# Design review of a minibinder against UPF0102 protein BWY09_00232

The starting design was a 93-residue minibinder that laid two helices and their connecting loop against UPF0102 protein BWY09_00232, from unclassified Candidatus Hydrogenedentes.

Target sequence: MKPMWPRREVRKDWQKAEDLAARYLRKKGYMLLHRNLRLDRFEVDIVAKQGDTIVFVEVRSRTYDVISTPEETIRYTKRKHLRAAARRYIAWHGEAGCYYRFDVIGVVMAPESEARIHHIENAFTMAE

Starting binder sequence: MSEEEREYVEEEIETYMNILRIQVKDFRRLVEEPDGPMKPEDLLINIRRYLRSLRELEEETDDPELLRKIRKVIKEFEELEKEVEEEIERRRQ

Co-folded model of the target and the binder:
């Protein structure tokens, strides 16, 4: 894992974490379709494609939380929000033969070390 | 500029070129399906966010060849921004 850090100006944690997540996904062969996508009242941090799968990605950042685990759950209301965004996206861009998935990327940032990426594939499903 | 920084900038350029292609497609669909689920105001917000990121990248880049590429992508996004603004104005009339 090779994060870009630091840049000339320290970005706010959210923006910098998303840039790191985007680079991580590109290095793993994902195609980035959207960043900070607005759909009506909903937003998605990253929409990416891996093969025939459209991946809706939520980026979470933390500083100095070394106890962060891949099992960290997204709150019910955020999951509901992301599902609504995905349904809107599918109505907009739906293609036969595509699969849809929700991922979470946790970015643990520390001032004196390289950022760490925790990628949780299929963090939750469309059903709830 | 280091080789690592150059690689990062090239990756960003390629990403935004792909995003631009998608935004152009979205705009064409938006014009053809005015009652569809996509609103031009959302597209405009997204384009402006991409432009902000590209202009930050431009400010941080000193390689003339990369700057030329960044500016070309910026110009294409700016042309699309104008088209979207005109479509919003047309719908208000």
């Amino acid at each position: 894992m090779k994060p870009m850090w630091p840049r000339r100006e320290v970005r706010k944690d959210w923006q910098k974490a998303e840039d790191l997540a985007a680079r991580y996904l590109r290095k793993k062969g994902y195609m980035l379709l959207h960043r900070n996508l607005r759909l009506d009242r909903f937003e998605v941090d990253i929409v990416a494609k891996q093969g025939d799968t459209i991946v809706f990605v939520e980026v979470r950042s933390r500083t100095y939380d070394v106890i962060s685990t891949p099992e960290e759950t997204i709150r019910y209301t955020k999951r509901k929000h992301l599902r609504a965004a995905a349904r809107r996206y599918i109505a907009w861009h739906g293609e036969a033969g595509c699969y849809y998935r929700f991922d979470v990327i946790g970015v643990v940032m520390a001032p004196e070390s390289e950022a760490r990426i925790h990628h949780i594939e299929n963090a939750f499903t469309m059903a709830e | 500029m280091s080789e690592e920084e150059r690689e990062y900038v090239e990756e960003e350029i390629e990403t935004y070129m792909n995003i631009l292609r998608i935004q152009v497609k979205d705009f064409r669909r938006l014009v053809e399906e005015p009652d569809g689920p996509m609103k031009p105001e959302d597209l405009l917000i997204n384009i402006r966010r991409y432009l902000r990121s590209l202009r930050e990248l431009e400010e941080e880049t000193d390689d003339p060849e990369l700057l030329r590429k960044i500016r070309k992508v910026i110009k294409e996004f700016e042309e699309l921004e104008k088209e979207v603004e005109e479509e919003i104005e047309r719908r208000r009339q």

The binder's first helix formed salt bridges with target R23, K27, R26 and R35, crossed the strand residues M31 to L33, and reached W92 and H93. The binder's loop rested on target W92. Its second helix followed target R35 to D40, making hydrogen bonds to the backbone, and paired with target R7 and R11 at its far end. All structures and outcomes described here are computed predictions, and none has been checked by experiment.

## M38A and E60V

The mutant carrying M38A and E60V was a better predicted binder than the starting design, and both mutations were kept. In the loop, alanine still touched target W92, as the longer methionine had. In the second helix, position 60 exchanged a salt bridge with target R7 for nonpolar contact with W5. Either change could have supplied the gain.

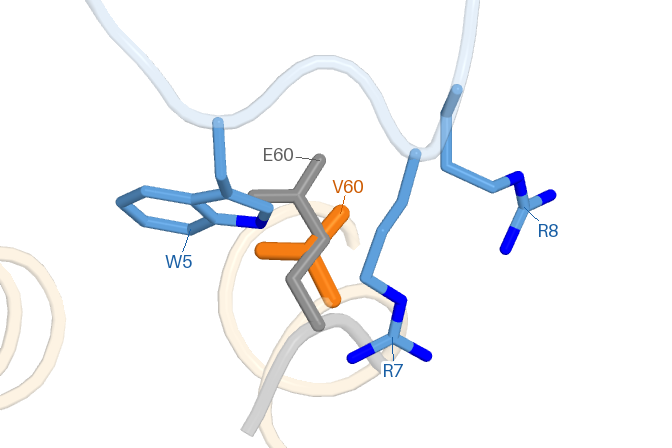
Binder E60V near target W5, R7 and R8, with the old side chain in gray, the new one in orange and target residues in blue. Throughout, dashed lines are the polar contacts of just the one model drawn; the text goes by what most predictions agree on, which may be fewer bonds.

## E12K, I19M and I45M

Combining E12K, I19M and I45M gave a poorer predicted binder than the best design so far. Lysine at 12 gave up the salt bridge to target R35. Methionine at 19 lay more closely against target H34 and R35, but methionine at 45 only grazed target R38, and binder N46 lost its hydrogen bond to that residue's backbone. These losses probably outweighed the closer fit at 19.

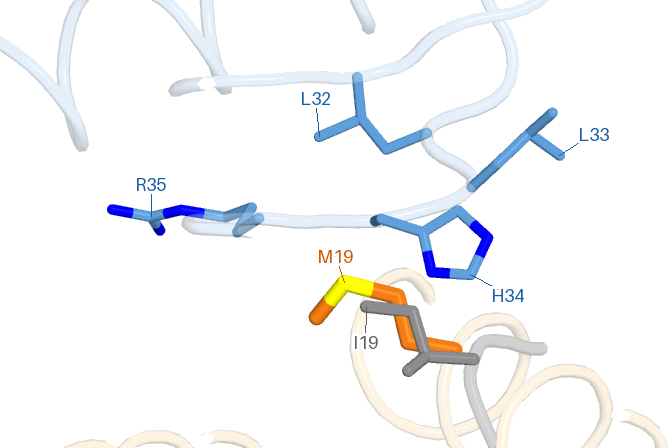
Binder I19M beside target L32, L33, H34 and R35.

## R49H and E59R

With R49H and E59R, the design was neither a better nor a poorer predicted binder, and the pair was not kept. Binder R49 had bonded to the backbone of target N36 and paired with E43, while lying near the like-charged R38. Histidine contacted only N36, so the loss of attraction and of repulsion may have cancelled. Position 59 made no lasting contact in either form.

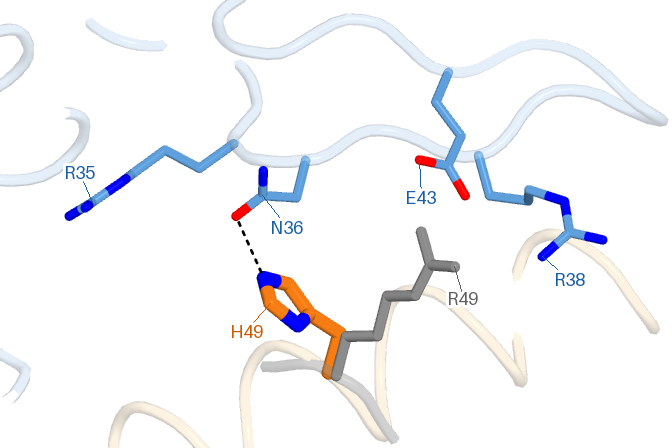
Binder R49H among target R35, N36, R38 and E43.

## E4D and D42F

E4D with D42F produced a far poorer predicted binder, which could not be placed reliably on the target. Binder E4 had made no steady contact, whereas D42 had touched target L39 and hydrogen-bonded to the backbone of D40. A bulky ring unable to make that bond is the likelier cause, though it was not tested alone.

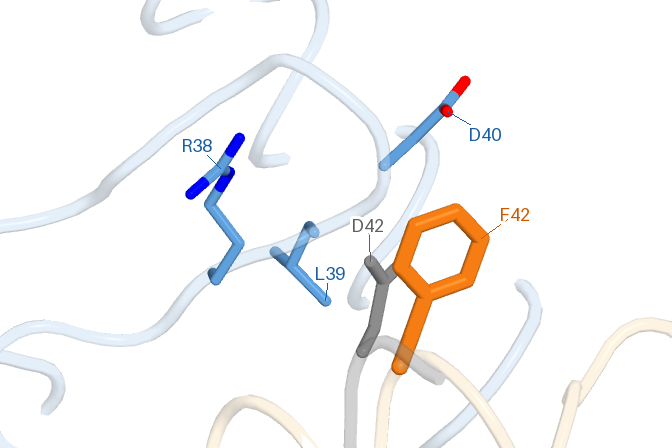
Binder D42F with target R38, L39 and D40.

## D42E

The single mutation D42E made a poorer predicted binder. Glutamate kept the backbone hydrogen bond to target D40 and reached R88 and W92, but left L39. Binder P37 also came off target W92, and binder Q23 lost its bond to target H34. The longer side chain apparently disturbed the fit by more than its new salt bridge to R88 repaid.

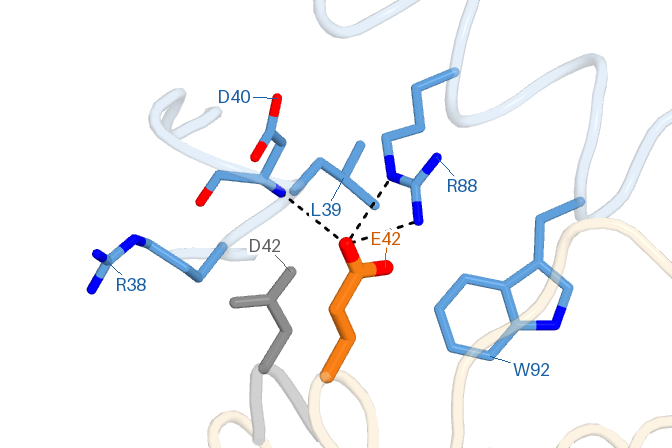
Binder D42E amid target R38, L39, D40, R88 and W92.

## E4N, E12K and E56K

The mutant with E4N, E12K and E56K was a poorer predicted binder than the best design so far. Positions 4 and 56 had no stable contacts before or after. Position 12 switched its salt bridge from target R35 to D19. That may be a less useful pairing, or the added positive charge may suit this arginine-rich face badly.

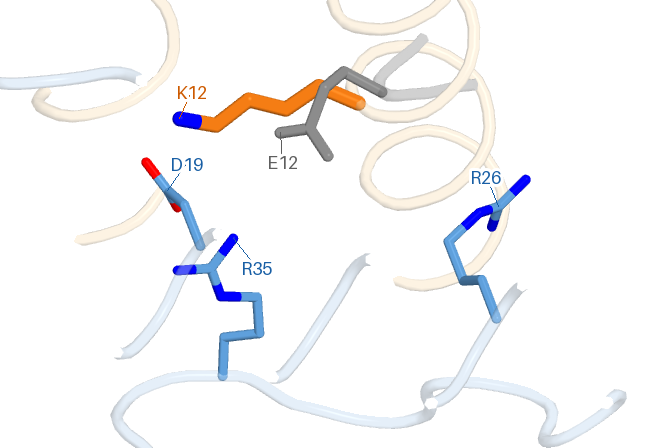
Binder E12K near target D19, R26 and R35.

## N18I, I22V and R49K

Together, N18I, I22V and R49K yielded a better predicted binder, and all three were carried forward. Isoleucine at 18 replaced a hydrogen bond to the backbone of target L32 with hydrophobic contact on M31. Valine at 22 kept target L33 and added H34. Lysine at 49 preserved the bonds to target N36 and E43 without arginine's close approach to R38. Improved packing and reduced repulsion are both plausible reasons, and their shares cannot be separated.

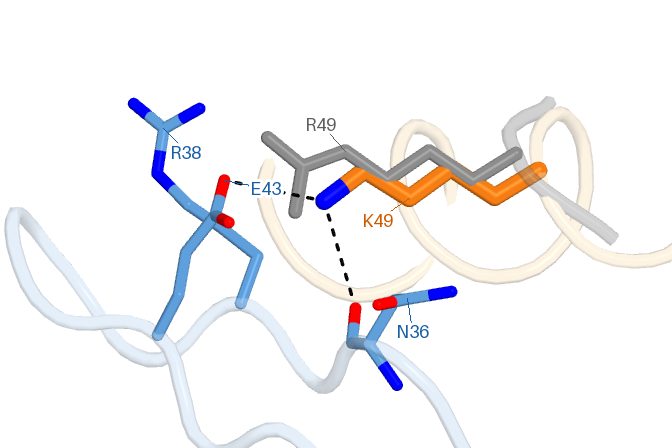
Binder R49K beside target N36, R38 and E43.

## M1Q and K39R

M1Q and K39R left the design about as good a predicted binder as before, and were not adopted. Glutamine dropped the terminal methionine's contact with target W5, while arginine in the loop reproduced lysine's salt bridge with target D40. The terminal contact seems to have mattered little.

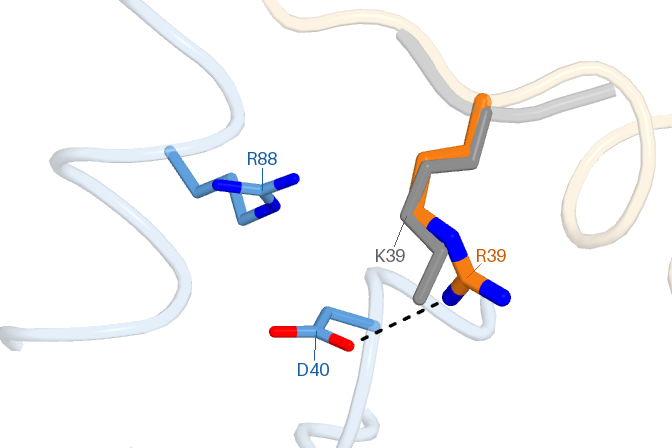
Binder K39R near target D40 and R88.

## E12G and A38R

A far poorer predicted binder came from E12G and A38R, with no dependable bound arrangement. Glycine removed the carboxylate that had paired with target R26 and R35, and it also tends to destabilize helices. Arginine put a long, charged side chain where alanine had sat against target W92. Either could have been damaging.

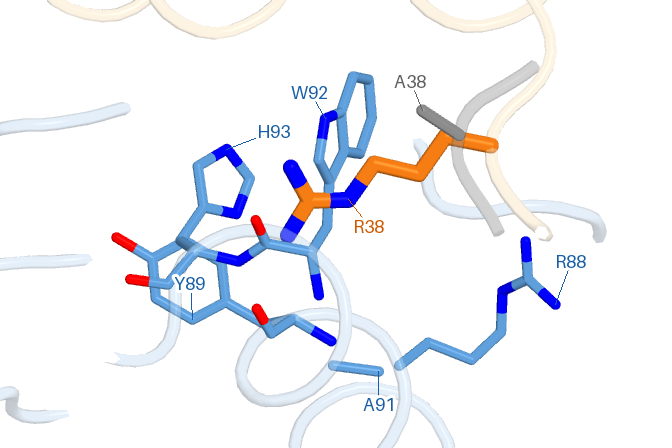
Binder A38R laid onto the earlier design's pose, near target R88, Y89, A91, W92 and H93.

## D26I

D26I alone made a far better predicted binder and became part of the best design so far. This first-helix aspartate had touched target W92 and H93 and hydrogen-bonded to H93. Isoleucine simply lay against H93, and farther away binder V9 gained contact with target W14. A nonpolar side chain probably suits this aromatic patch because it avoids the cost of stripping water from a carboxylate, a cost that a hydrogen bond need not repay.

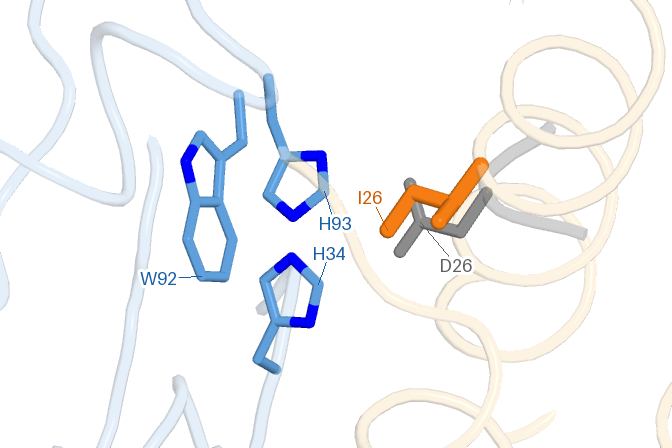
Binder D26I beside target H34, W92 and H93.

## A38L and Y50E

The A38L and Y50E mutant was a far poorer predicted binder than the design that now carried I26. Leucine retained contact with target W92. Binder Y50 had lain along target R35 and bonded to its backbone, but glutamate hardly reached it. Binder V22 and Q23 also lost hold of target L33 and H34. The contacts point toward the missing tyrosine, although leucine may have contributed.

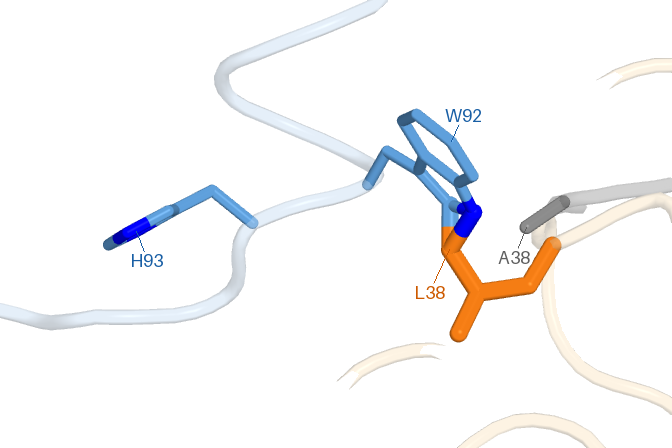
Binder A38L next to target W92 and H93.

## A38I

On its own, A38I gave a poorer predicted binder. The loop residue moved from target W92 to L39, and binder V9 lost target W14. This suggests that a larger, branched side chain could not take alanine's place without shifting the binder.

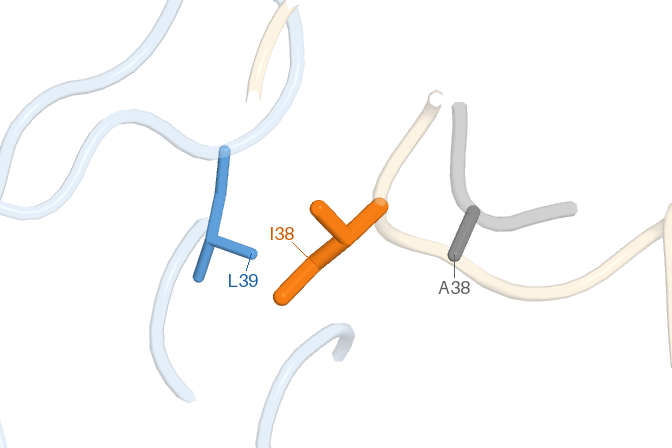
Binder A38I near target L39, with the old binder laid onto the new pose.

## R29Q, A38R and L57F

Introducing R29Q, A38R and L57F led to a far poorer predicted binder whose position on the target was uncertain. Binder R29 had bonded to the backbone of target W92, A38 had rested on the same residue, and L57 had only brushed target W14. Arginine at 38 was shared with an earlier mutant that could not be placed, which makes it a suspect, but it was never isolated.

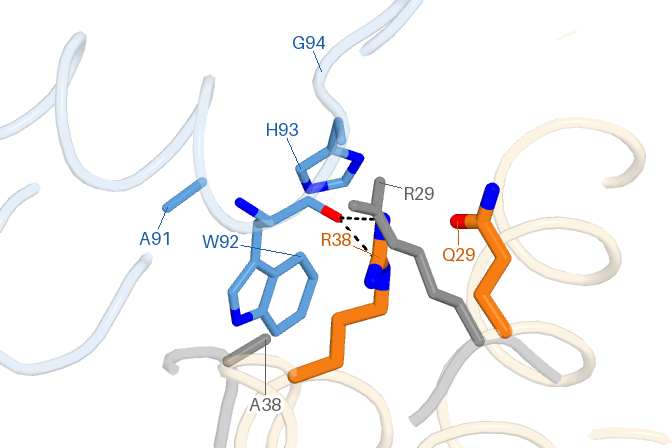
Binder A38R and R29Q around target A91, W92, H93 and G94.

## A38V and Y50Q

With A38V and Y50Q, the design became a far poorer predicted binder. Valine still touched target W92. Glutamine preserved the hydrogen bond to the backbone of target R35 but lacked tyrosine's packing, and binder Q23 lost its bond to target H34. The aromatic ring may therefore matter beyond the hydrogen bond, though added bulk at 38 clouds that inference.

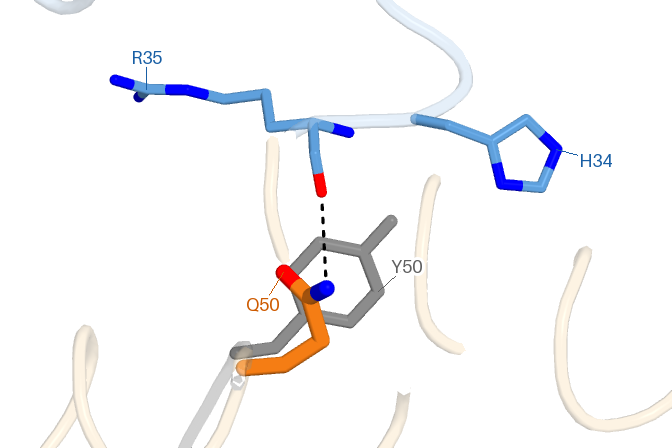
Binder Y50Q beside target H34 and R35.

## D42P

D42P resulted in a far poorer predicted binder. Proline leaned on target W92 and gave up aspartate's contacts with L39 and the backbone of D40. Its side chain cannot form hydrogen bonds, and its rigid ring may have altered the start of the second helix. New bonds from binder E7 to target R23 and from binder P37 to target W92 did not compensate.

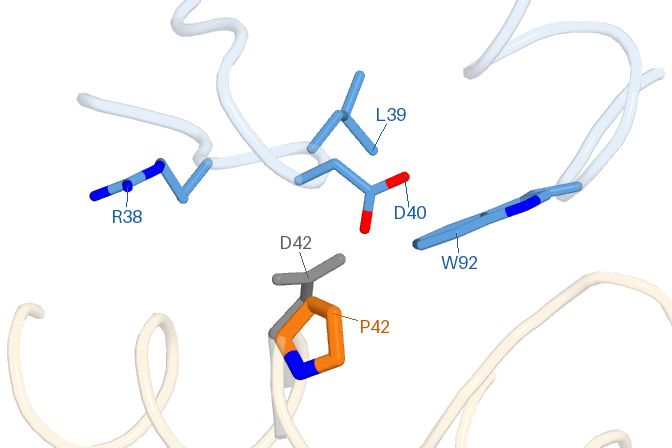
Binder D42P among target R38, L39, D40 and W92.

## D42H

The D42H mutant was a poorer predicted binder than the best design so far. Histidine touched target D40 and W92, without the backbone hydrogen bond or the L39 contact. Far along the first helix, binder Y8, V9 and E12 lost contacts with target R23, W14 and R26, respectively, suggesting that the ring changed how the whole binder sat.

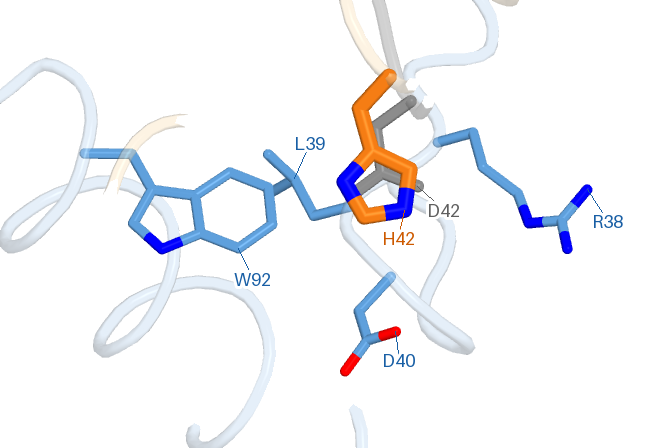
Binder D42H with target R38, L39, D40 and W92.

## Y8E

Y8E turned the design into a far poorer predicted binder, with no trustworthy placement. In the first helix, tyrosine had lain against target W14 and R23. Glutamate could in principle pair with the arginine, but it lacks the broad aromatic surface that this site appears to need.

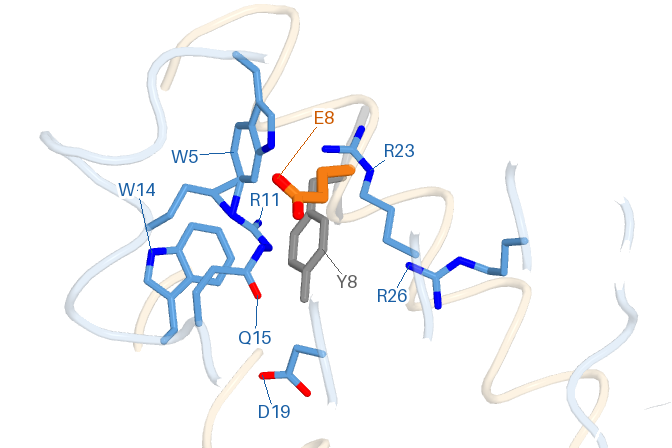
Binder Y8E laid onto the earlier design's pose, with nearby target residues including W14, D19 and R23.

## Y8R and I19R

Pairing Y8R with I19R gave a far poorer predicted binder, for which no convincing complex emerged. The mutations removed the ring that met target W14 and R23 and the isoleucine that met target R35. Both also brought positive charge toward target arginines, so repulsion may have compounded the lost packing.

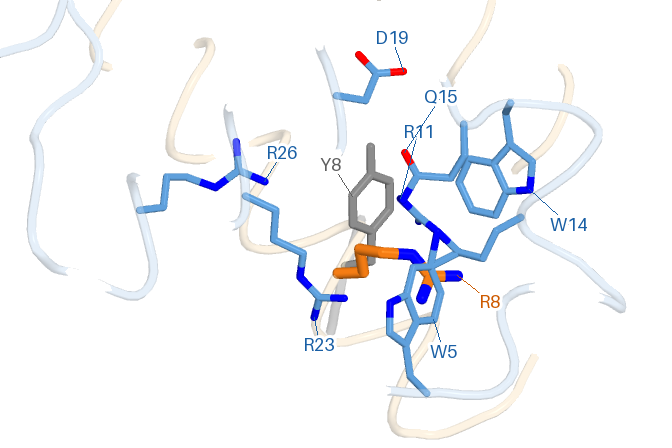
Binder Y8R laid onto the earlier design's pose, with nearby target residues including R11, W14, R23 and R26.

## The design with N18I, I22V, D26I, M38A, R49K and E60V

The best design overall was the one completed by D26I, which also carried N18I, I22V, M38A, R49K and E60V. It was a far better predicted binder than the start, and its interface was modelled with confidence.

Final binder sequence: MSEEEREYVEEEIETYMIILRVQVKIFRRLVEEPDGPAKPEDLLINIRKYLRSLRELEEVTDDPELLRKIRKVIKEFEELEKEVEEEIERRRQ

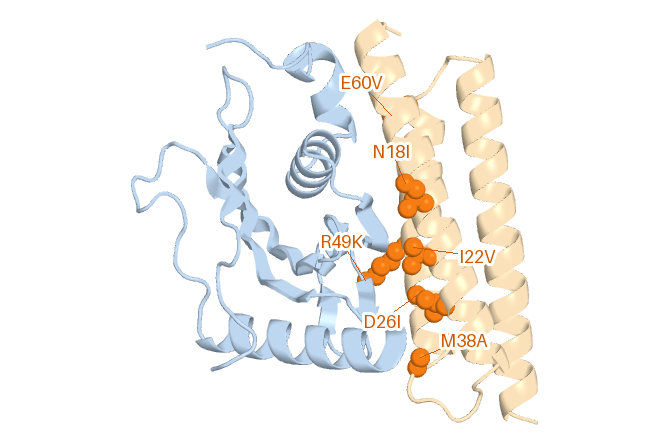
The final complex, with the target in pale blue, the binder in pale orange and side chains that differ from the start as orange spheres.

## What this target wants from a binder

The predictions favor nonpolar side chains along the target's exposed strand and aromatic patches. The clearest case was isoleucine at binder position 26, against target H93. Binder I18, V22 and V60 finished against target M31, L33 and W14, although each arrived with other mutations. Tyrosine at 8, on target W14 and R23, appears to be an anchor, and tyrosine at 50 on target R35 probably is another.

Among polar residues, the predictions favor aspartate at binder position 42, whose short reach seems to let it meet both target L39 and the backbone of D40. With less direct support, they favor glutamate at 12 for target R26 and R35, and lysine at 49 for target N36 and E43. In the loop, they prefer a small residue such as alanine at 38 beside target W92. They disfavor added bulk at 38, longer or ring-shaped side chains at 42, loss of either anchoring tyrosine, and new positive charge facing the target's arginines.